Student: Which surface of the target does this binder cover?

Tutor: A largely helical face of DNA-damage-inducible protein D from Betaproteobacteria, where hydrophobic side chains mix with histidines and basic residues. The 73-residue minibinder meets it mainly through its first helix. All the structures and binding outcomes here are computed, not measured.

Student: The target sequence is: MKKELIHSLTDTFEGHAQETETGVKFWLARDLQHLLGYAEWRNFMQVVSKAKTACEVTEHAISDHFVDVNKMVELGSGGQREVDDILLTNKRFLKFLG

The starting binder is: PPLSEDEEFMKLFFIILAIDAEREKEIKKEGDEMLKNGEITEKEYKEWLDKERQKSQDNPPEITKEAEEILKQ

The predicted pose of the binder on its target:
């Protein structure tokens, strides 16, 4: 495995980080899917699941960094469709609802 | 400045994700060549893909070790 290629990919992920109003970095899994060139969400979710499992070997608490989200997107025909996504953050997510 | 534990977790996760993604590309490239060469049918290709994906799932500690080495660079 070429380490330089891996570093280039992870630098690309870091360059696409978004920030909350409080400065917390986050990513959307759909954006990562496109950066890695996966055409199908289902295949990408298998890769995400493998990566989560591998991280569990390090005994980090992985569930606090990932939040399932849903959003409504408009179709070109004027209809709407619910789309699943995952929000990833480099800060452990604490659920605070106002 | 040193990374926090949370930042190290996300970097490790991204490295593992990249390793898995590159392995998927290599597996698909090999399978596509066999399919184009007529060495396997589409049914055999799907079965072969499932087997290769299962091998990757069976070795999480090896992937984690590789990723930790990359993280230290």
């Amino acid at each position: 495995m070429k380490k330089e290629l891996i570093h280039s990919l992870t630098d690309t992920f870091e360059g696409h980080a978004q920030e909350t109003e409080t400065g917390v970095k986050f990513w959307l899994a759909r954006d990562l899917q496109h950066l890695l060139g996966y055409a199908e969400w289902r295949n990408f979710m298998q890769v995400v699941s493998k990566a989560k499992t591998a991280c569990e070997v390090t005994e980090h608490a992985i569930s606090d960094h990932f939040v399932d989200v849903n959003k409504m997107v408009e179709l070109g025909s004027g209809g709407q469709r619910e789309v699943d996504d995952i929000l990833l953050t480099n800060k452990r997510f604490l659920k605070f609802l106002g | 400045p040193p990374l926090s534990e949370d930042e190290e977790f996300m970097k490790l996760f991204f490295i593992i994700l990249a390793i898995d993604a590159e392995r998927e590309k290599e597996i698909k490239k090999e399978g596509d060549e066999m399919l184009k060469n007529g060495e396997i049918t589409e049914k055999e290709y799907k079965e072969w893909l499932d087997k290769e994906r299962q091998k990757s799932q069976d070795n999480p500690p090896e992937i984690t070790k590789e990723a930790e080495e990359i993280l230290k660079q």

Do glutamate 22 to leucine and threonine 41 to asparagine together improve binding?

Tutor: No, the prediction is roughly neutral, so the baseline, our best design so far, stays. In the first helix, Leu22 keeps the glutamate's contacts with target Leu5 and Leu9 but loses Met1. Binder position 41, in a loop, has no lasting contact either way.

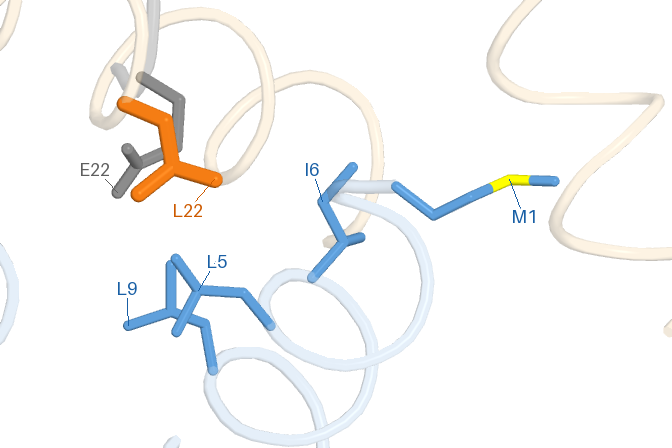
Glutamate 22 (gray) to leucine (orange), with target Met1, Leu5, Ile6 and Leu9 (blue). These views use one predicted model apiece and draw its polar contacts as dashes; the description keeps to bonds found in a majority of the models.

Student: How should glutamate 24 to arginine rank against the baseline?

Tutor: Level with it, as modelled. Glu24 only grazes target Tyr38 and Lys50, while arginine hydrogen-bonds to Tyr38. Some hydrophobic packing disappears elsewhere, perhaps offsetting that bond.

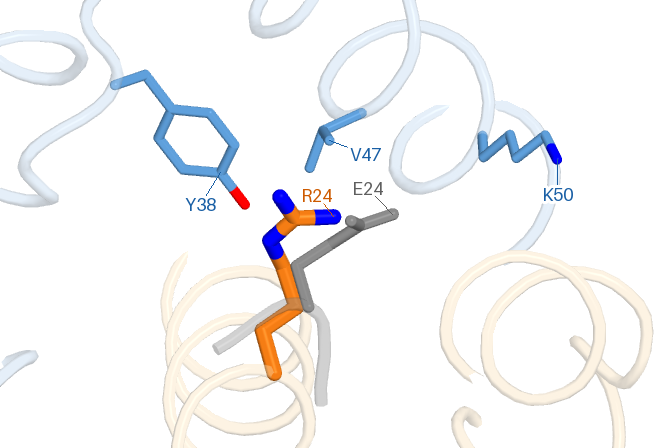
Glutamate 24 to arginine, with target Tyr38, Val47 and Lys50.

Student: I'm tempted to drop phenylalanine 9 to serine, paired with arginine 23 to lysine. Would I miss a better binder?

Tutor: Yes, the pair is predicted to bind better and joins the baseline. Phe9 lies against target Cys55, His60, Ile62, His65 and Phe66. The smaller serine hydrogen-bonds to His60, while binder Leu12 and Phe13 pick up target His60 and Ile62, respectively. Lys23 gives up the arginine's faint contact with target Met1. Neither substitution can take the credit alone.

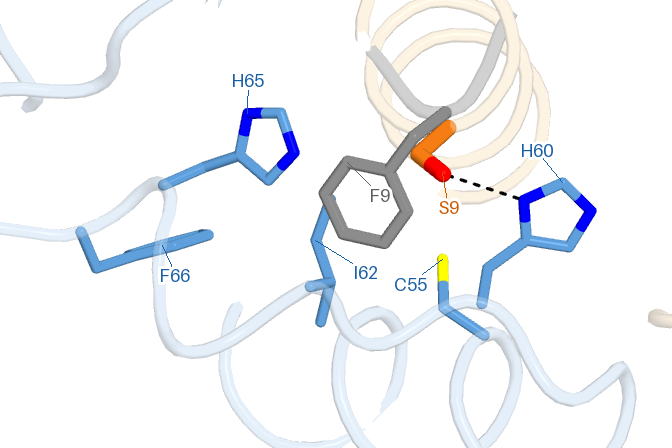
Phenylalanine 9 to serine, with target Cys55, His60, Ile62, His65 and Phe66.

Student: Should serine 9 to tyrosine bind worse than this baseline?

Tutor: No, expect about the same. Tyrosine trades the hydrogen bond with target His60 for bonds to the backbone of Cys55 and Val57. It packs more widely, but binder Leu12 loses contacts, possibly cancelling the benefit. Serine stays.

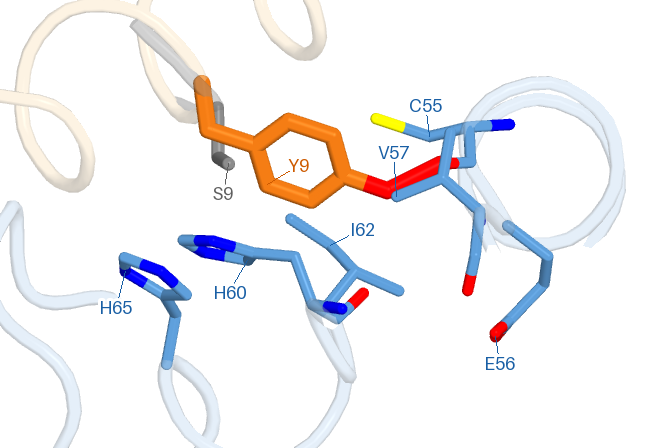
Serine 9 to tyrosine, with target Cys55, Val57, His60 and Ile62.

Student: Is binding preserved, improved or reduced after leucine 17 to isoleucine?

Tutor: Preserved, in the prediction. Both isomers touch target Leu36 and Val47 from the first helix, and isoleucine exchanges target Phe44 and Val48 for Phe13. This hydrophobic patch seems to accept either shape, and leucine remains.

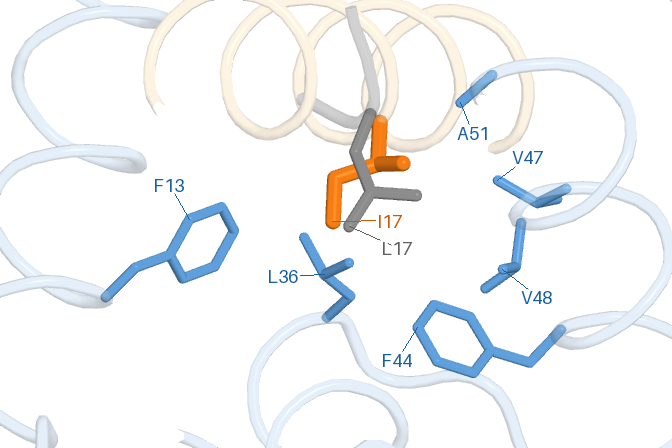
Leucine 17 to isoleucine, with target Phe13, Leu36, Phe44, Val47 and Val48.

Student: Would phenylalanine 14 to glutamine disrupt binding?

Tutor: Yes, predicted binding weakens. The ring rests against target Phe13, Trp27 and Leu32, whereas glutamine keeps only Phe13. Losing that packing may be the cost, though binder Asp6 also loses its hydrogen bond to target Arg92.

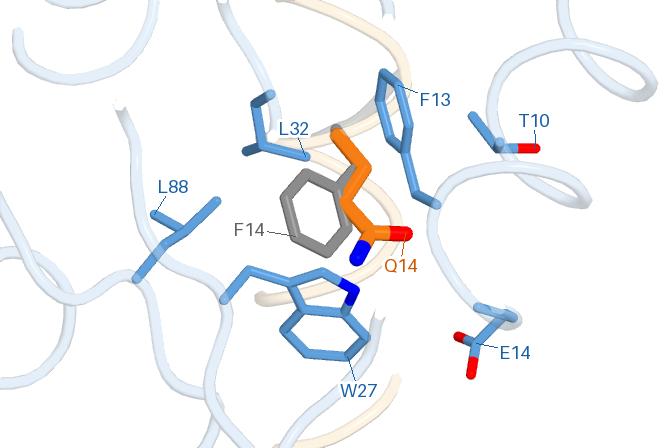
Phenylalanine 14 to glutamine, with target Phe13, Trp27 and Leu32.

Student: Does serine 56 to alanine, in the second helix, improve binding?

Tutor: No, it is computed as roughly neutral and isn't kept. Serine hydrogen-bonds to target Lys50 and alanine makes no lasting contact, so those bonds appear to add little, perhaps because water competes for them.

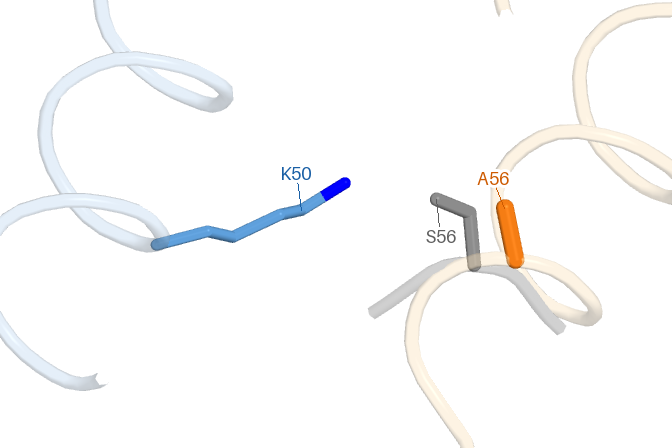
Serine 56 to alanine, with target Lys50.

Student: Where does the step combining glutamate 7 to valine and isoleucine 15 to leucine rank?

Tutor: Below the baseline in predicted binding. Position 7 only brushes target Asn90 either way, while position 15 shifts from target Ile6 to the more polar Thr10. That may suit a hydrophobic side chain less, but valine is also a poorer helix former, and the two effects aren't separated.

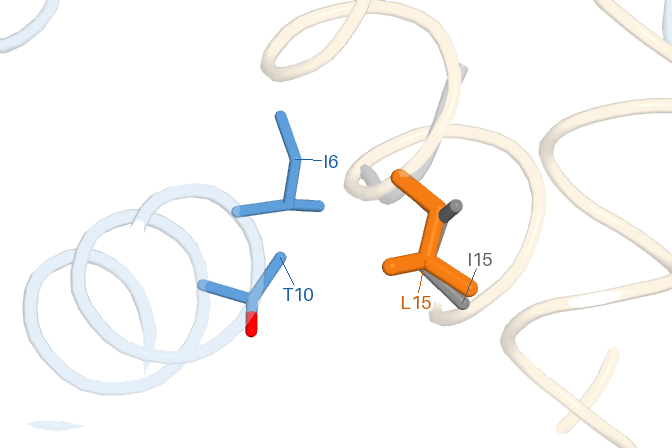
Isoleucine 15 to leucine, with target Ile6 and Thr10.

Student: If I drop aspartate 6 to glutamate, am I missing a better binder?

Tutor: No, it should bind about the same. Near the start of the first helix, either acid forms a salt bridge with target Arg92 and a hydrogen bond to its backbone, so the extra length seems unimportant.

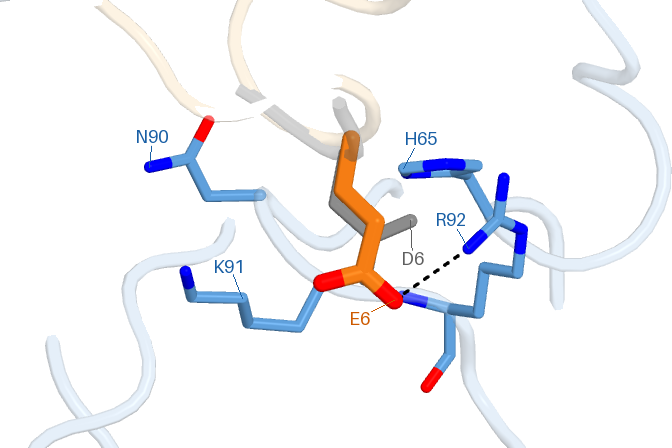
Aspartate 6 to glutamate, with target His65, Lys91 and Arg92.

Student: In deciding what to keep, should I expect glutamate 66 to aspartate to bind worse?

Tutor: No, it is modelled as matching the baseline, which stands. This second-helix residue goes from skimming target Met1 to resting against it, while binder Ile15 loses target Ile6.

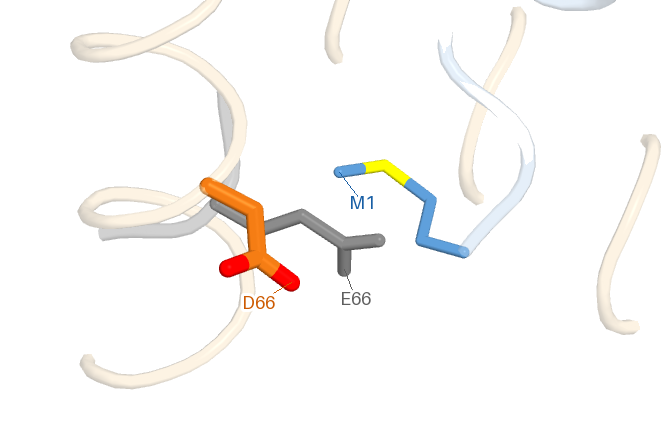
Glutamate 66 to aspartate, with target Met1.

Student: Does aspartate 20 to leucine preserve, improve or reduce binding?

Tutor: It improves predicted binding and is carried forward. Aspartate, in the first helix, forms a salt bridge with target Lys50. Leucine gives that up but packs against Val47, Lys50 and Ala51. Covering this nonpolar surface is probably worth more than the charge pair.

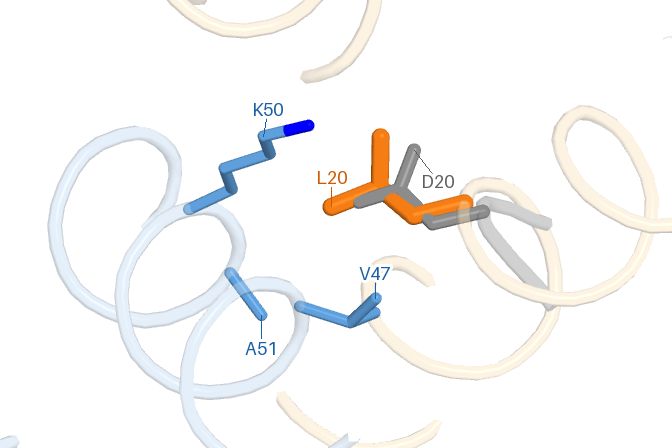
Aspartate 20 to leucine, with target Val47, Lys50 and Ala51.

Student: Would phenylalanine 14 to glutamate disrupt binding?

Tutor: No, computed binding looks undisturbed, though phenylalanine stays. Glutamate retains the contacts with target Phe13 and Trp27, despite the like charge of target Glu14 nearby. Keeping Trp27 may distinguish it from glutamine, but the baselines differ, so that is tentative.

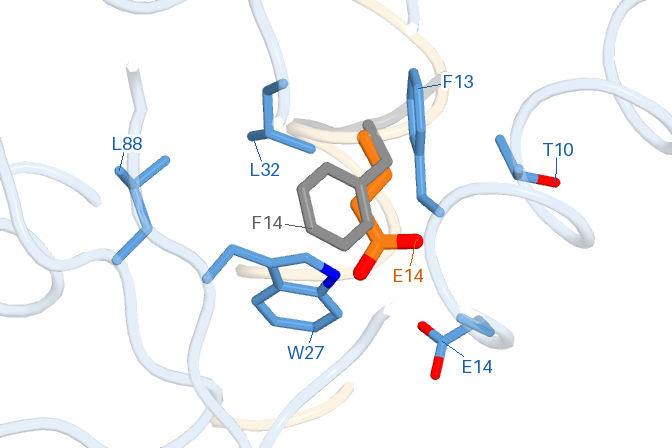
Phenylalanine 14 to glutamate, with target Phe13, Glu14 and Trp27.

Student: Does the binder's phenylalanine 13 to leucine improve binding?

Tutor: No, the prediction is worse. The ring sits among target Ala51, Lys52, Ile62, Phe66 and Leu88. Leucine keeps Ile62 and Phe66 and adds Cys55 but loses the rest, suggesting that it underfills this pocket.

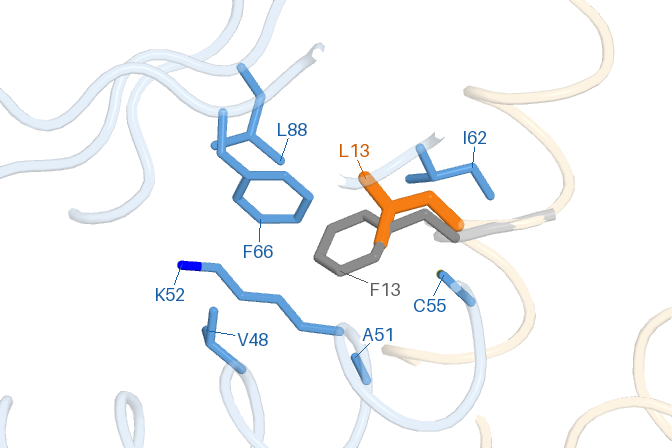
Phenylalanine 13 to leucine, with target Ala51, Lys52, Cys55, Ile62, Phe66 and Leu88.

Student: How does isoleucine 16 to lysine rank?

Tutor: Level with the baseline in the model, so isoleucine stays. Both touch target Ala54 and Cys55, and lysine trades Ala51 for a hydrogen bond to the Ala54 backbone. Binder Ser9 meanwhile loses target His60, which may even things out.

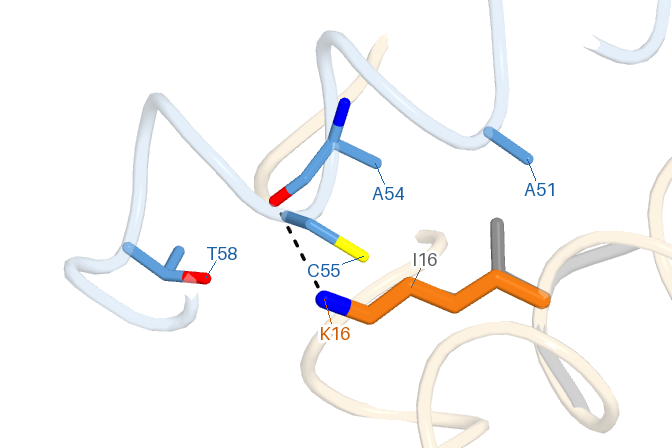
Isoleucine 16 to lysine, with target Ala51, Ala54 and Cys55.

Student: I'm tempted to skip serine 56 to alanine on this newer baseline. Would I miss an improvement?

Tutor: No, expected binding is again about the same. Serine now only grazes target Lys50, so alanine removes very little.

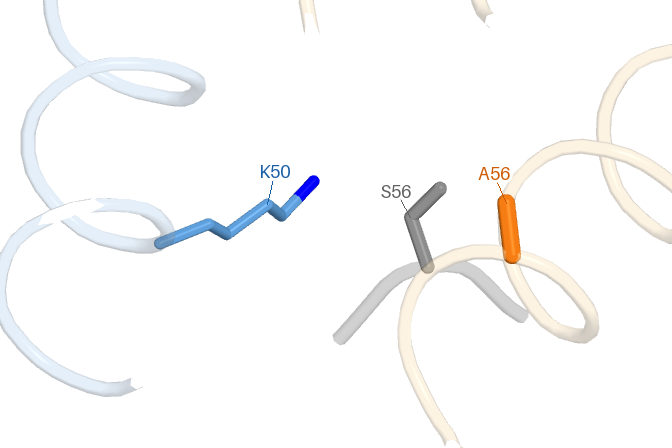
Serine 56 to alanine, with target Lys50.

Student: Should alanine 21 to valine bind worse than the baseline?

Tutor: No, the prediction is similar, and alanine remains. Both contact target Leu36 and Tyr38. Binder Leu17, a helical turn away, loses target Leu36 and Phe44, so the added bulk may just redistribute the packing.

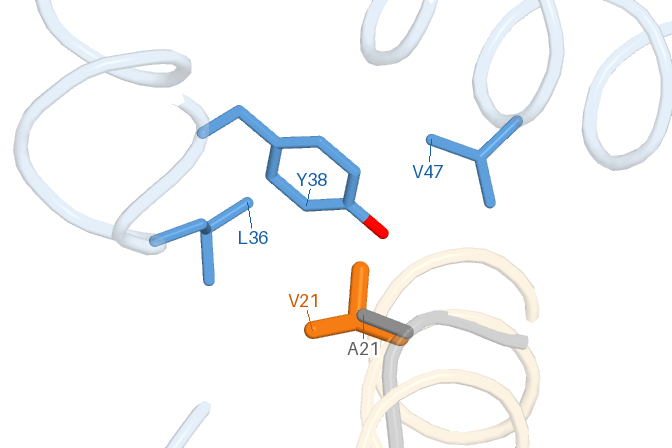
Alanine 21 to valine, with target Leu36, Tyr38 and Val47.

Student: Is binding preserved, improved or reduced following phenylalanine 13 to arginine?

Tutor: Greatly reduced, by prediction. Arginine touches target Cys55, His65 and Phe66 but loses Ala51, Lys52, Ile62 and Leu88, and binder Ser9 lets go of target His60. A charge is probably costly in this mostly hydrophobic pocket, which would explain a larger loss than with leucine.

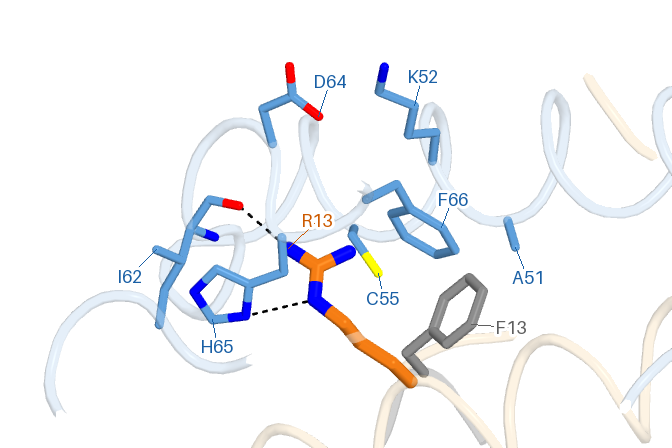
Phenylalanine 13 to arginine, with target Ala51, Cys55, Ile62, His65 and Phe66.

Student: Would proline 60 to methionine disrupt binding?

Tutor: No, it enhances modelled binding and enters the baseline. Its own contacts don't explain why: proline rests on target Ala54, while methionine merely skims Lys50 and Ala54. The effect may be indirect, since binder Leu12 gains target Cys55 and binder Phe13 gains target Val48, though other contacts are lost.

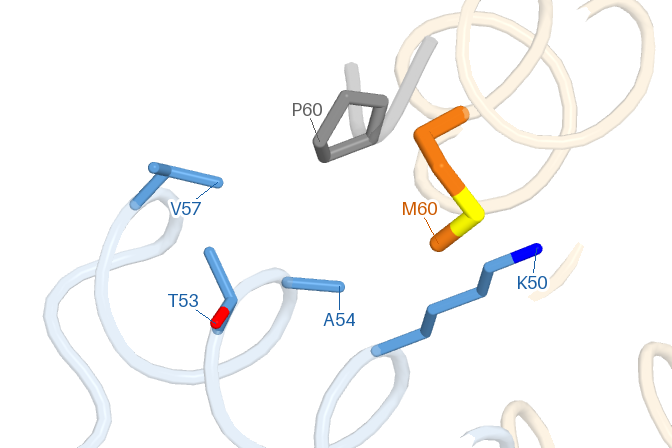
Proline 60 to methionine, with target Lys50, Thr53, Ala54 and Val57.

Student: Does methionine 60 to tryptophan improve binding?

Tutor: No, it is predicted to bind worse. Tryptophan lies more fully against target Lys50 and Ala54, but those gains by binder Leu12 and Phe13 vanish, and binder Leu20 loses target Val47. A bulky ring on the second helix may unsettle the first.

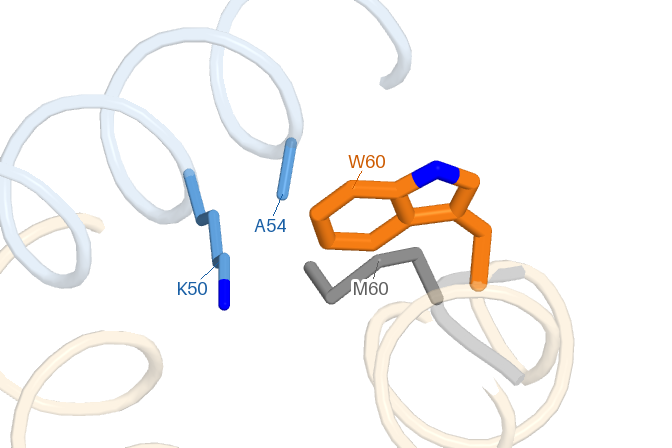
Methionine 60 to tryptophan, with target Lys50 and Ala54.

Student: Which design is best overall?

Tutor: The one combining phenylalanine 9 to serine, arginine 23 to lysine, aspartate 20 to leucine and proline 60 to methionine. It is predicted to bind far better than the start, with a confidently modelled interface.

Its sequence is: PPLSEDEESMKLFFIILAILAEKEKEIKKEGDEMLKNGEITEKEYKEWLDKERQKSQDNMPEITKEAEEILKQ

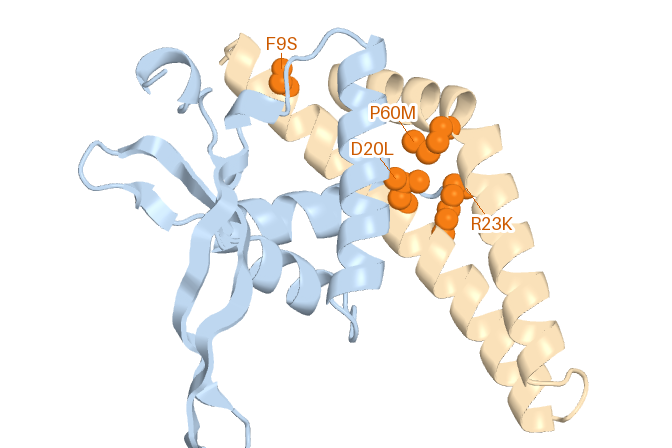
The final complex, with the target pale blue, the binder pale orange and the substituted side chains as orange spheres.

Student: So what does this target want from a binder?

Tutor: The predictions favor a hydrophobic face on the first helix. Binder Phe13 is the clearest anchor, in the pocket around target Ile62, Phe66 and Leu88. Leucine beats aspartate at position 20, and leucine or isoleucine suits 17. At 14, phenylalanine and glutamate both reach target Trp27 and fare alike. Either acid at 6 pairs with target Arg92, serine or tyrosine serves at 9 beside target His60, and methionine does best of the residues tried at 60.

They disfavor leucine and especially arginine at 13, glutamine at 14, tryptophan at 60, and valine at 7 combined with leucine at 15. Extra hydrogen bonds from positions 16 and 24 bring no predicted gain, so preserving the hydrophobic fit appears to matter more than adding polar contacts.